# Interface swaps in a minibinder against TsaE

The starting design was a helical minibinder of 73 residues, set against the tRNA threonylcarbamoyladenosine biosynthesis protein TsaE from Oscillospiraceae. Every structure and binding outcome here was predicted by computation, and none was measured.

Target sequence: MLRIETNSPEETRKAGKDFSKTLSPGAILALSGDLGCGKTEFVKGAADCFGGGDMVTSPTFALVNEYPGTVPVYHFDVYRLENPDPALCDWMDDYLFGDGICLIEWADNVRAVLPENTIWIYFKKDPARGENFREIIIC

Starting binder: QRRRRRRERRRRFLRYFRDLEDLYEFIVSVLRRYGATDEDLAELARFKDDGGPSMEEFLLHGQRIYARVLARR

Here is the predicted structure of the unmutated complex.
């Protein structure tokens, strides 16, 4: 368990980059937290690690975006898939068991289809500690 | 190719929607969540009613509005 505190979008992006340096191809990161809690900034940082960070855009209407780099980054947004039929999620296997880094926003929606070796990352805000404060817990 | 892969991803996403109305309700919910104005939502509604766009045409239009909404945040 690793706990990180950040106080700006730039710090959250750096946290994503620094953590991603520790990852091997095939790693799966499940990002849990509400809107505006830093998930996408963390994804930008992770993609920065492999050269694709400026390409990061929201995949909310595409389910997955692919960013090229030294290791490909597969950026999922499964917000639509609340309580999905597992048969509709079979396409995810090519990514989850592939050679890239998977970063999954709203991953709680698809917990049942994620493998045991998935790294869960929890993002929280705390307004009492500042508007830009984020707590990031990596399990 | 990149164009073919984008079309494949759009088709995959659209399988989660029963019809145009279902897709419309989803896009409205996303736009509201990210702070779309009444004008943004009216534009989407007009496009839905104007000649009956395909699901793919409607999704692409919704994505353009969404990108605009995000840019204002």
């Amino acid at each position: 368990m690793l706990r990180i505190e950040t106080n700006s979008p730039e710090e959250t992006r750096k946290a994503g980059k620094d953590f991603s340096k520790t990852l091997s191809p095939g790693a799966i990161l499940a990002l849990s937290g509400d809107l505006g809690c830093g998930k996408t900034e963390f994804v930008k940082g992770a993609a920065d690690c492999f050269g694709g960070g400026d390409m990061v855009t929201s995949p909310t209407f595409a389910l997955v975006n692919e960013y090229p780099g030294t290791v490909p980054v597969y950026h999922f947004d499964v917000y639509r898939l609340e309580n999905p039929d597992p048969a509709l999620c079979d396409w995810m296997d090519d990514y989850l068991f592939g050679d890239g880094i998977c970063l999954i926003e709203w991953a709680d929606n698809v917990r049942a289809v994620l493998p045991e070796n998935t790294i869960w990352i929890y993002f929280k805000k705390d307004p009492a500690r500042g508007e830009n404060f984020r707590e990031i817990i990596i399990c | 190719q990149r164009r073919r892969r984008r079309r494949e991803r759009r088709r995959r996403f659209l399988r989660y929607f029963r019809d145009l109305e279902d897709l419309y309700e989803f896009i409205v919910s996303v736009l509201r969540r990210y702070g779309a104005t009444d004008e943004d939502l009216a534009e989407l509604a007009r496009f839905k009613d104007d000649g009956g766009p395909s699901m793919e045409e409607f999704l692409l239009h919704g994505q353009r509005i969404y990108a605009r909404v995000l840019a204002r945040r």

The binder's helix 1 lay along the target's L63, V64, L88 and W91. Helices 2 and 4 gathered around a target loop bearing S58, T60 and F61. The target's R80 sat among the binder's F13, F17 and F26 and formed a salt bridge with binder D22. Near the binder's N terminus, R5 paired with the target's E66.

## F17M/I27M/Y34R

The binder's loop residue F17 rested on target R80, while I27 and Y34 in helix 2 touched target F61 and L35, respectively. The binder was modified through F17M/I27M/Y34R, and its predicted affinity fell sharply. No reliable pose emerged, so the starting design remained the running best. Trading shaped hydrophobic side chains for flexible ones, with a charge beside a leucine, may have loosened the fit, but no single swap could be blamed.

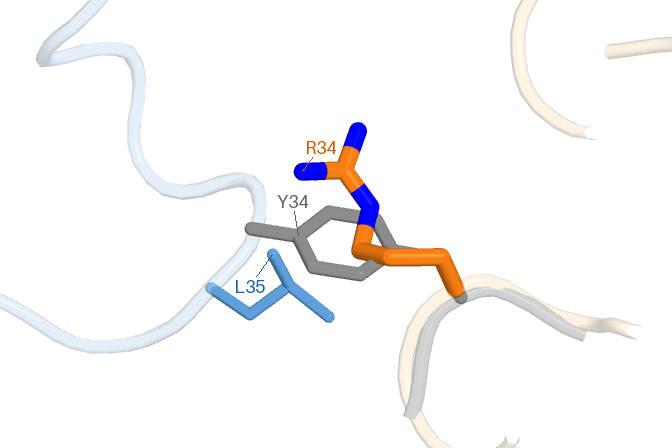
Y34R near target L35, with the variant laid onto the earlier pose, the old side chain in gray, the new one in orange and the target in blue. These views use one predicted model apiece and draw its polar contacts as dashes; the text counts only contacts that most of the models share.

## R5K/Y16R

Binder R5 formed the salt bridge to target E66. Y16, in helix 1, lay against the target's L63, L81 and L88 and made hydrogen bonds with R80, L88 and W91. After R5K/Y16R, the computed affinity was much lower, and the binder could not be placed with confidence. Lysine kept the charge at position 5, so the likelier cause was an arginine among the leucines, although the swaps were not separated.

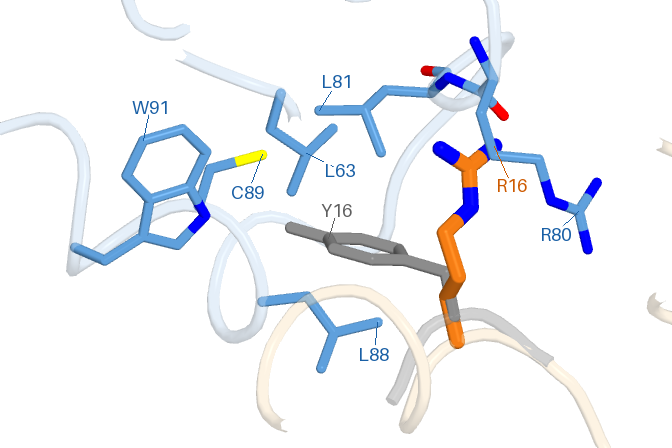
Y16R overlaid on the earlier pose, among target L63, R80, L81, L88 and W91.

## R9L/V30T/Y66F

In helix 1, R9 touched target V64 and hydrogen-bonded to its backbone. V30 in helix 2 met target T60 and F61, and Y66 in helix 4 lay on target F61 and hydrogen-bonded to S58. As a variant of the running best, R9L/V30T/Y66F was predicted to be a stronger binder, and all three swaps were carried forward.

L9 spanned target V64 and W91, T30 kept the valine's partners, and F66 covered target S58, T60 and F61. Elsewhere, binder R12 left target L63 and gained a salt bridge to D90, while binder Q63 gained a hydrogen bond to the backbone of target F61. Broader nonpolar packing and these new polar contacts plausibly outweighed the hydrogen bonds given up, with the credit belonging to the set.

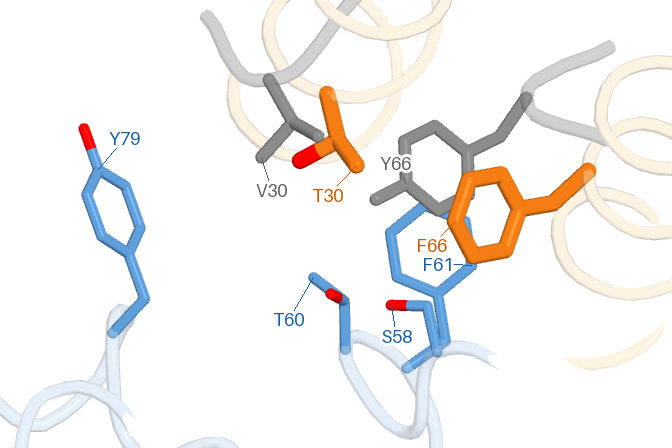
Y66F and V30T beside target S58, T60, F61 and Y79.

## F13L/F17L/L70A

F13 in helix 1 sat against target F61, L63 and R80, with binder F17 also on R80. L70 in helix 4 only grazed target T57 and S58. With the binder altered through F13L/F17L/L70A, modelled affinity dropped steeply. The complex had no dependable arrangement. Each swap shrank a side chain, and losing the flat rings around target R80 probably cost more than trimming the peripheral leucine.

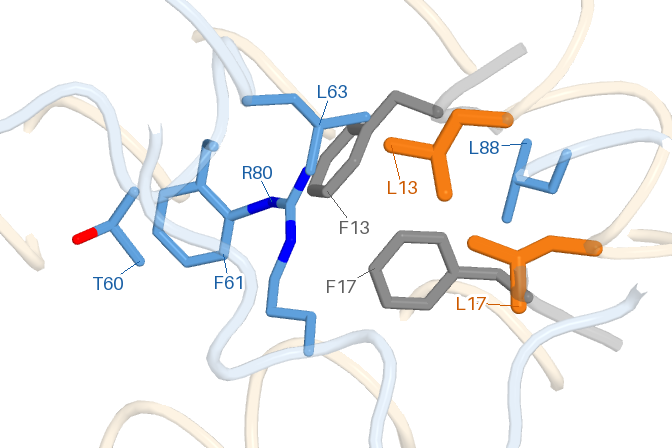
F13L and F17L with target T60, F61, L63, R80 and L88.

## R15F/T30Q/F66Y

R15 in helix 1 brushed target L88, while binder T30 and F66 both lay on target T60 and F61, with F66 also reaching S58. After R15F/T30Q/F66Y, the expected affinity was lower. F15 found no lasting partner, and Q30 kept the threonine's contacts. Y66 hydrogen-bonded to the backbone of target S58 but packed only against F61, and binder F13 came away from target R80. The added hydrogen bond apparently did not repay the thinner packing.

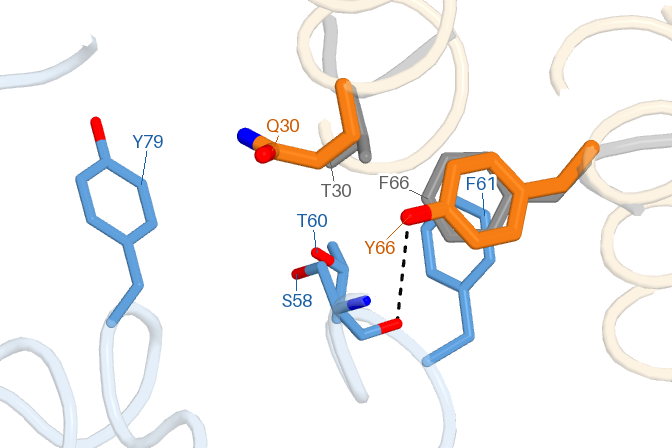
F66Y and T30Q next to target S58, T60, F61 and Y79.

## R5Y/F26L

In the running best, binder R5 now lay against target Y95 and hydrogen-bonded to it. F26 in helix 2 touched target T60, F61 and R80. As a variant of the running best, R5Y/F26L was a far weaker binder in the prediction. It gave no trustworthy pose to inspect. Either the lost charge at position 5 or the lost ring at position 26 could have been responsible.

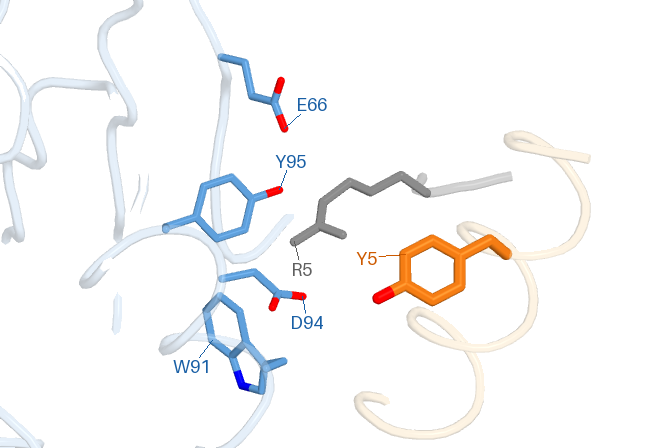
R5Y overlaid on the earlier pose, near target E66, W91, D94 and Y95.

## L9F/Y16L/D22E

Binder L9 touched target V64 and W91, and binder Y16 lay on target L81 and L88, hydrogen-bonding to the latter's backbone. D22 in helix 2 paired with target R80. The binder was changed through L9F/Y16L/D22E, and its computed affinity fell.

F9 kept target V64 but exchanged W91 for E66, and E22 preserved the salt bridge. L16 touched target L63, R80 and L81 but no longer reached L88. Binder R12 and F13 gained some packing, but the R12 salt bridge and the hydrogen bond from binder Q63 disappeared. Leucine lacks tyrosine's reach and hydroxyl, which may explain part of the decline.

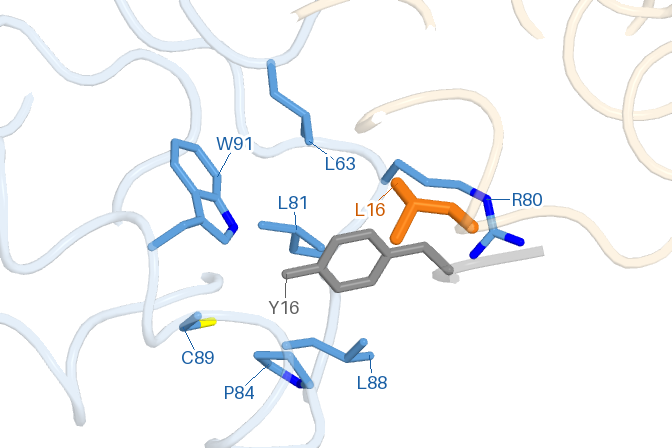
Y16L among target L63, R80, L81, L88 and W91.

## R2Y/F13R

R2, in the binder's N-terminal loop, made only glancing contact with target E66, whereas binder F13 was lodged against target F61, L63 and R80. After R2Y/F13R, predicted affinity was far lower, with no convincing placement on the target. F13R was the more plausible cause, since it would put a positive charge into a largely nonpolar site beside the target's own arginine.

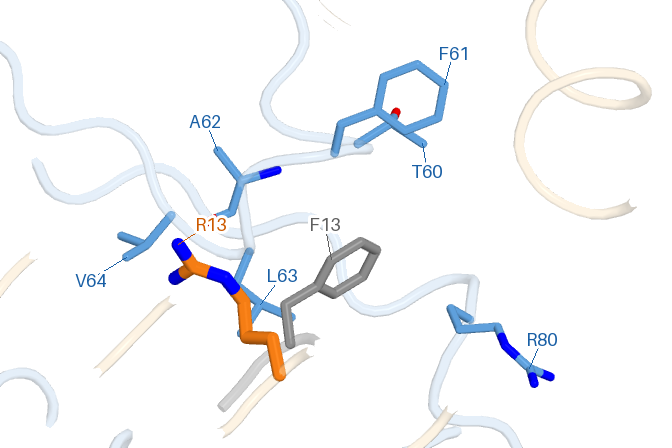
F13R overlaid on the earlier pose, with target F61, A62, L63 and R80.

## F26K

The ring of binder F26 bridged target T60, F61 and R80. As a variant of the running best, F26K was modelled as a much weaker binder. Its pose was uncertain, but this lone swap tied the loss to position 26. Lysine presumably could not replace the ring's broad surface, and its charge may have repelled target R80.

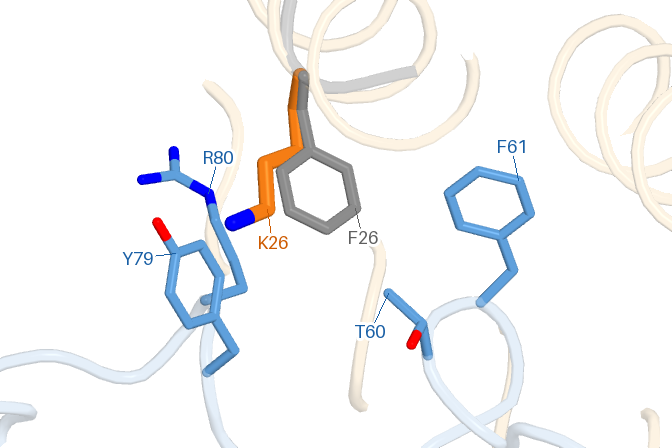
F26K overlaid on the earlier pose, beside target T60, F61, Y79 and R80.

## R5L

Binder R5 held target Y95 by both packing and hydrogen bonding. When the binder was modified through R5L alone, its predicted affinity fell a long way. No well-defined complex remained. Leucine has neither arginine's charge nor its side-chain hydrogen-bond donors, so the N-terminal loop may have lost its hold, though that contact hardly explained so large an effect.

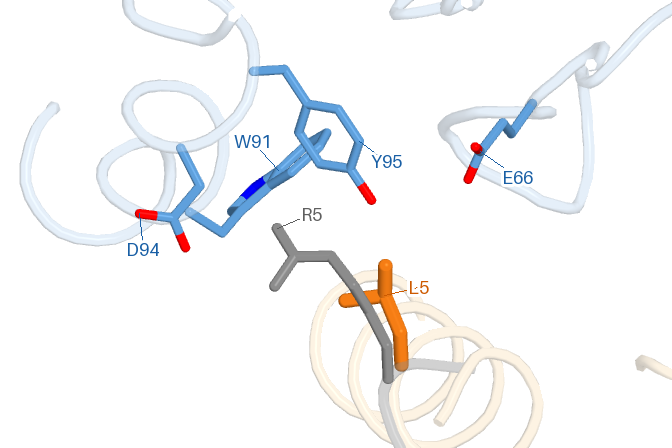
R5L near target E66, W91, D94 and Y95.

## R4Y/R12I

R4 in the N-terminal loop had no consistent contact with the target. R12 in helix 1 leaned on target W91 and formed a salt bridge with D90. After R4Y/R12I, the computed affinity was much higher, and this variant became the running best.

Y4 settled against target W91, D94 and Y95, hydrogen-bonding to D94 and, through its own backbone, to Y95. I12 gave up the salt bridge and covered target L63 and W91. Together the swaps seemed to enclose the tryptophan with better-matched surfaces, although their separate shares were unknown.

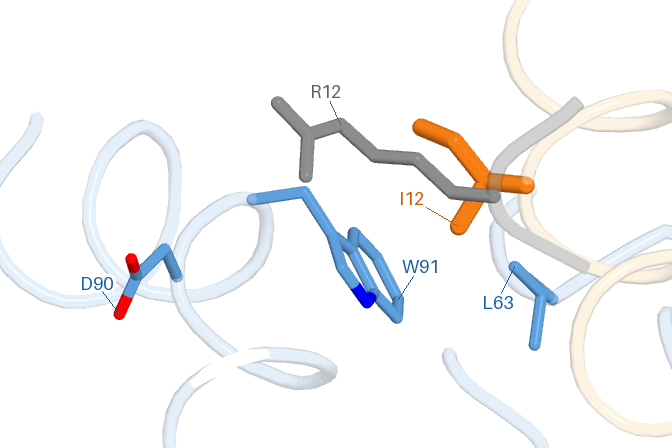
R12I with target L63, D90 and W91.

## L9P/F17K/F26W

Binder L9 lay on target V64 and W91, binder F17 on target R80, and binder F26 on target F61, Y79 and R80. As a variant of the running best, L9P/F17K/F26W was expected to bind far more weakly. No credible pose was found, and each swap carried a possible cost. Proline could disrupt helix 1, lysine could repel target R80, and tryptophan could crowd the space that phenylalanine had filled.

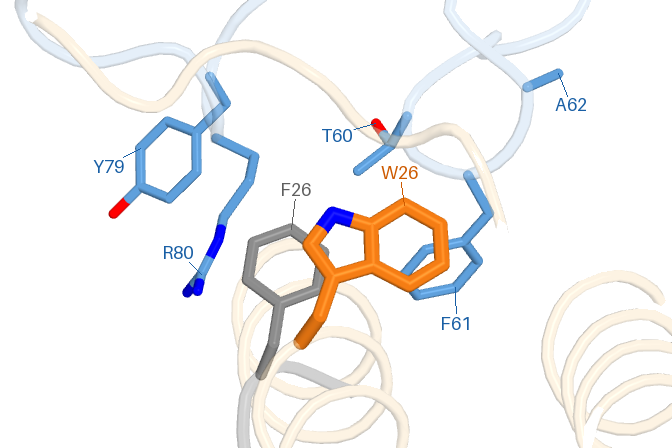
F26W overlaid on the earlier pose, among target T60, F61, A62, Y79 and R80.

## I12R/Y16R

In helix 1, I12 covered target L63 and W91, while Y16 touched target L81 and L88 and hydrogen-bonded with R80 and L88. The binder was modified through I12R/Y16R, and its modelled affinity plunged. The binding arrangement was unresolved. Earlier designs had docked with R12, whereas both variants containing Y16R lacked a reliable pose, suggesting that the leucine-lined site tolerated arginine poorly.

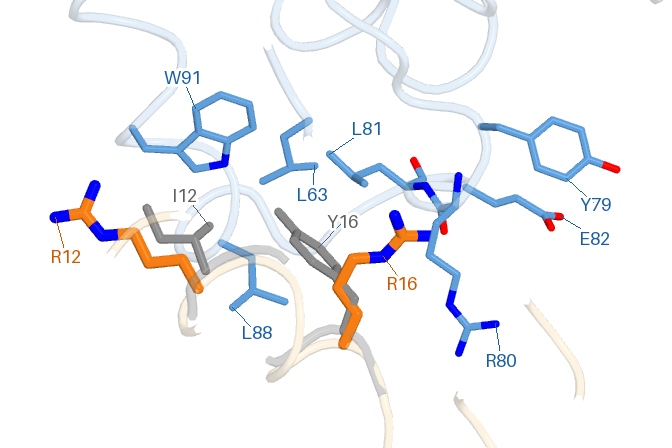
Y16R and I12R overlaid on the earlier pose, with target L63, R80, L81, L88 and W91.

## Q1I/D22T/R33M

The binder's terminal Q1 touched target G98 and hydrogen-bonded to the backbone of D99. In helix 2, D22 paired with target R80, and R33 lay on and hydrogen-bonded to target Y79. After Q1I/D22T/R33M, the predicted affinity was lower. I1 rested on target G98 and D99, M33 on target L35 and Y79, and T22 had no stable partner. The added nonpolar contact probably failed to compensate for the lost salt bridge and hydrogen bonds.

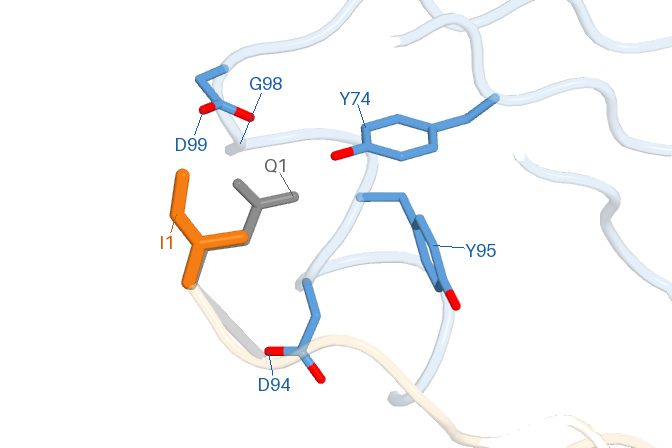
Q1I near target Y74, D94, Y95, G98 and D99.

## I12E/Y34F

Binder I12 sat on target L63 and W91, and Y34 in helix 2 touched target L35. As a variant of the running best, I12E/Y34F was computed to be a much weaker binder. E12 retained only target W91, F34 left target L35 and merely skimmed S58, and binder Y4 lost its hydrogen bond to target D94. A carboxylate on a hydrophobic patch near target D90 was a likely penalty, though removing the hydroxyl at position 34 may also have mattered.

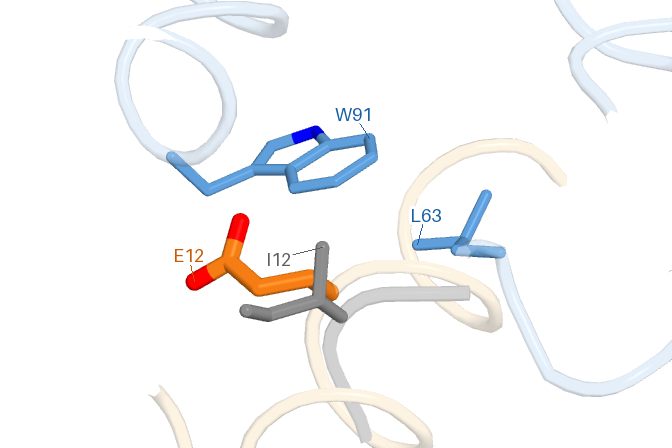
I12E against target L63 and W91.

## F17L/T30V

The binder's F17 lay against target R80, and its T30 against target F61. With the binder changed through F17L/T30V, expected affinity fell markedly. L17 still touched target R80, and V30 met target T60 and F61. However, binder F13 lost target F61, and binder F66 lost target T60. The swaps may have shifted the packing around that loop, but their own contacts did not explain the size of the drop.

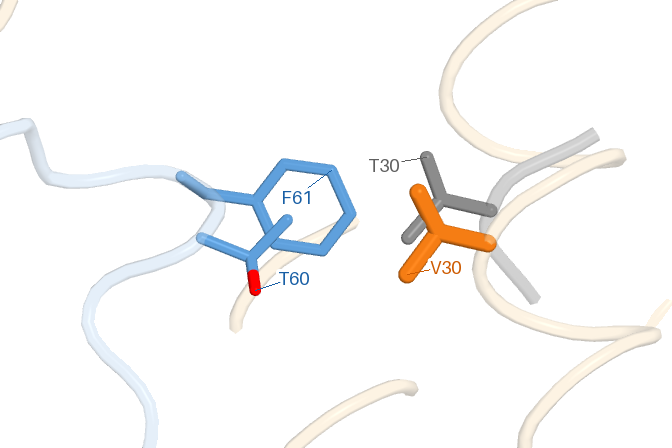
T30V beside target T60 and F61.

## I27A

I27 in helix 2 was among the side chains surrounding target F61. After I27A, the predicted affinity was higher, and the swap joined the running best. A27 still touched target F61, and binder L31 now reached it too. Binder Y34 gained a hydrogen bond to target T60 and binder F13 gained target L81, although binder L9 lost target W91. The smaller, helix-favoring alanine probably let helix 2 seat more closely.

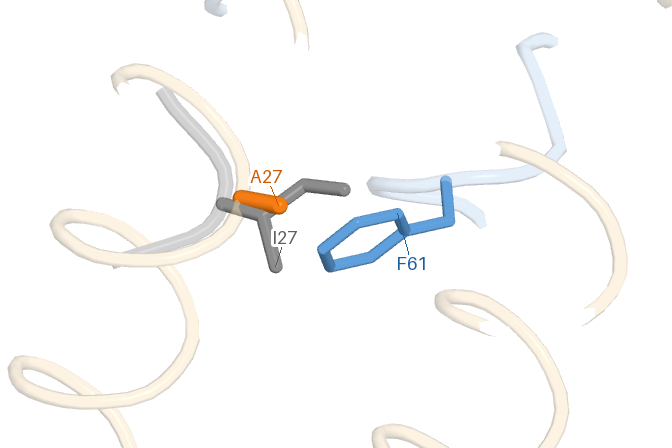
I27A next to target F61.

## F26S

Binder F26 lay against target F61 and R80. As a variant of the running best, F26S was predicted to be a far weaker binder and was not kept. S26 hydrogen-bonded to target R80 but no longer covered F61. Binder L31 also left target F61, and binder Y16 lost a hydrogen bond to target W91. Binder R18 moved away from the like charge of target R80, but neither that relief nor the new bond appeared to make up for the ring.

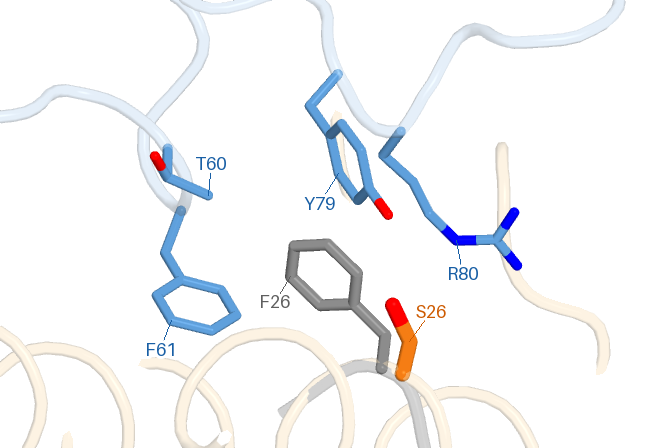
F26S with target T60, F61, Y79 and R80.

## R4Y/R9L/R12I/I27A/V30T/Y66F together

The best design overall carried these six swaps. It was predicted to bind far more strongly than the starting design, and its interface was modelled with confidence.

Final binder: QRRYRRRELRRIFLRYFRDLEDLYEFAVSTLRRYGATDEDLAELARFKDDGGPSMEEFLLHGQRIFARVLARR

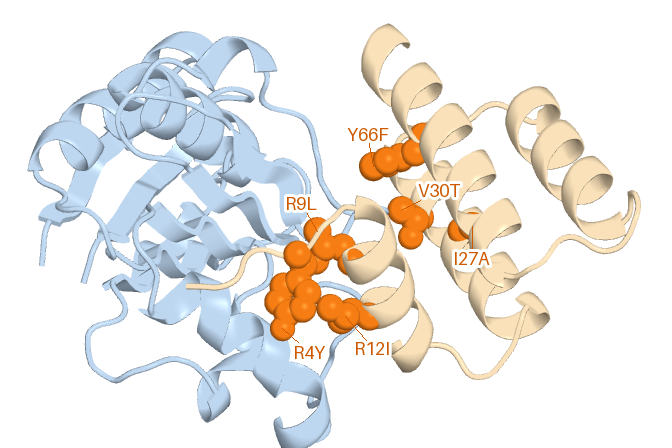
The whole final complex, with the target in pale blue, the binder in pale orange and the side chains that differ from the start as orange spheres.

## What this target wanted from a binder

The predictions favored aromatic cover over the target's F61 and R80. The clearest case was phenylalanine at binder position 26, where lysine and serine each caused a large loss alone. Binder F13, F17 and an acidic residue at 22 completed the setting for target R80, though their support came from combined swaps. Around target F61, fit seemed to matter more than bulk: alanine was preferred to isoleucine at binder position 27, alongside T30 and F66.

Along the target's L63, V64, L88 and W91, the favored binder offered nonpolar L9 and I12, flanked by tyrosines at 4 and 16 that could both pack and hydrogen-bond. Arginine was strongly preferred to leucine at binder position 5 before Y4 was introduced, although it was not among the final contacts.

The predictions argued against positive charge at binder positions 13, 16, 17 and 26, glutamate at 12 and proline within helix 1, with only position 26 tested in isolation. They also suggested that a new hydrogen bond was poor compensation for lost packing around the target's F61.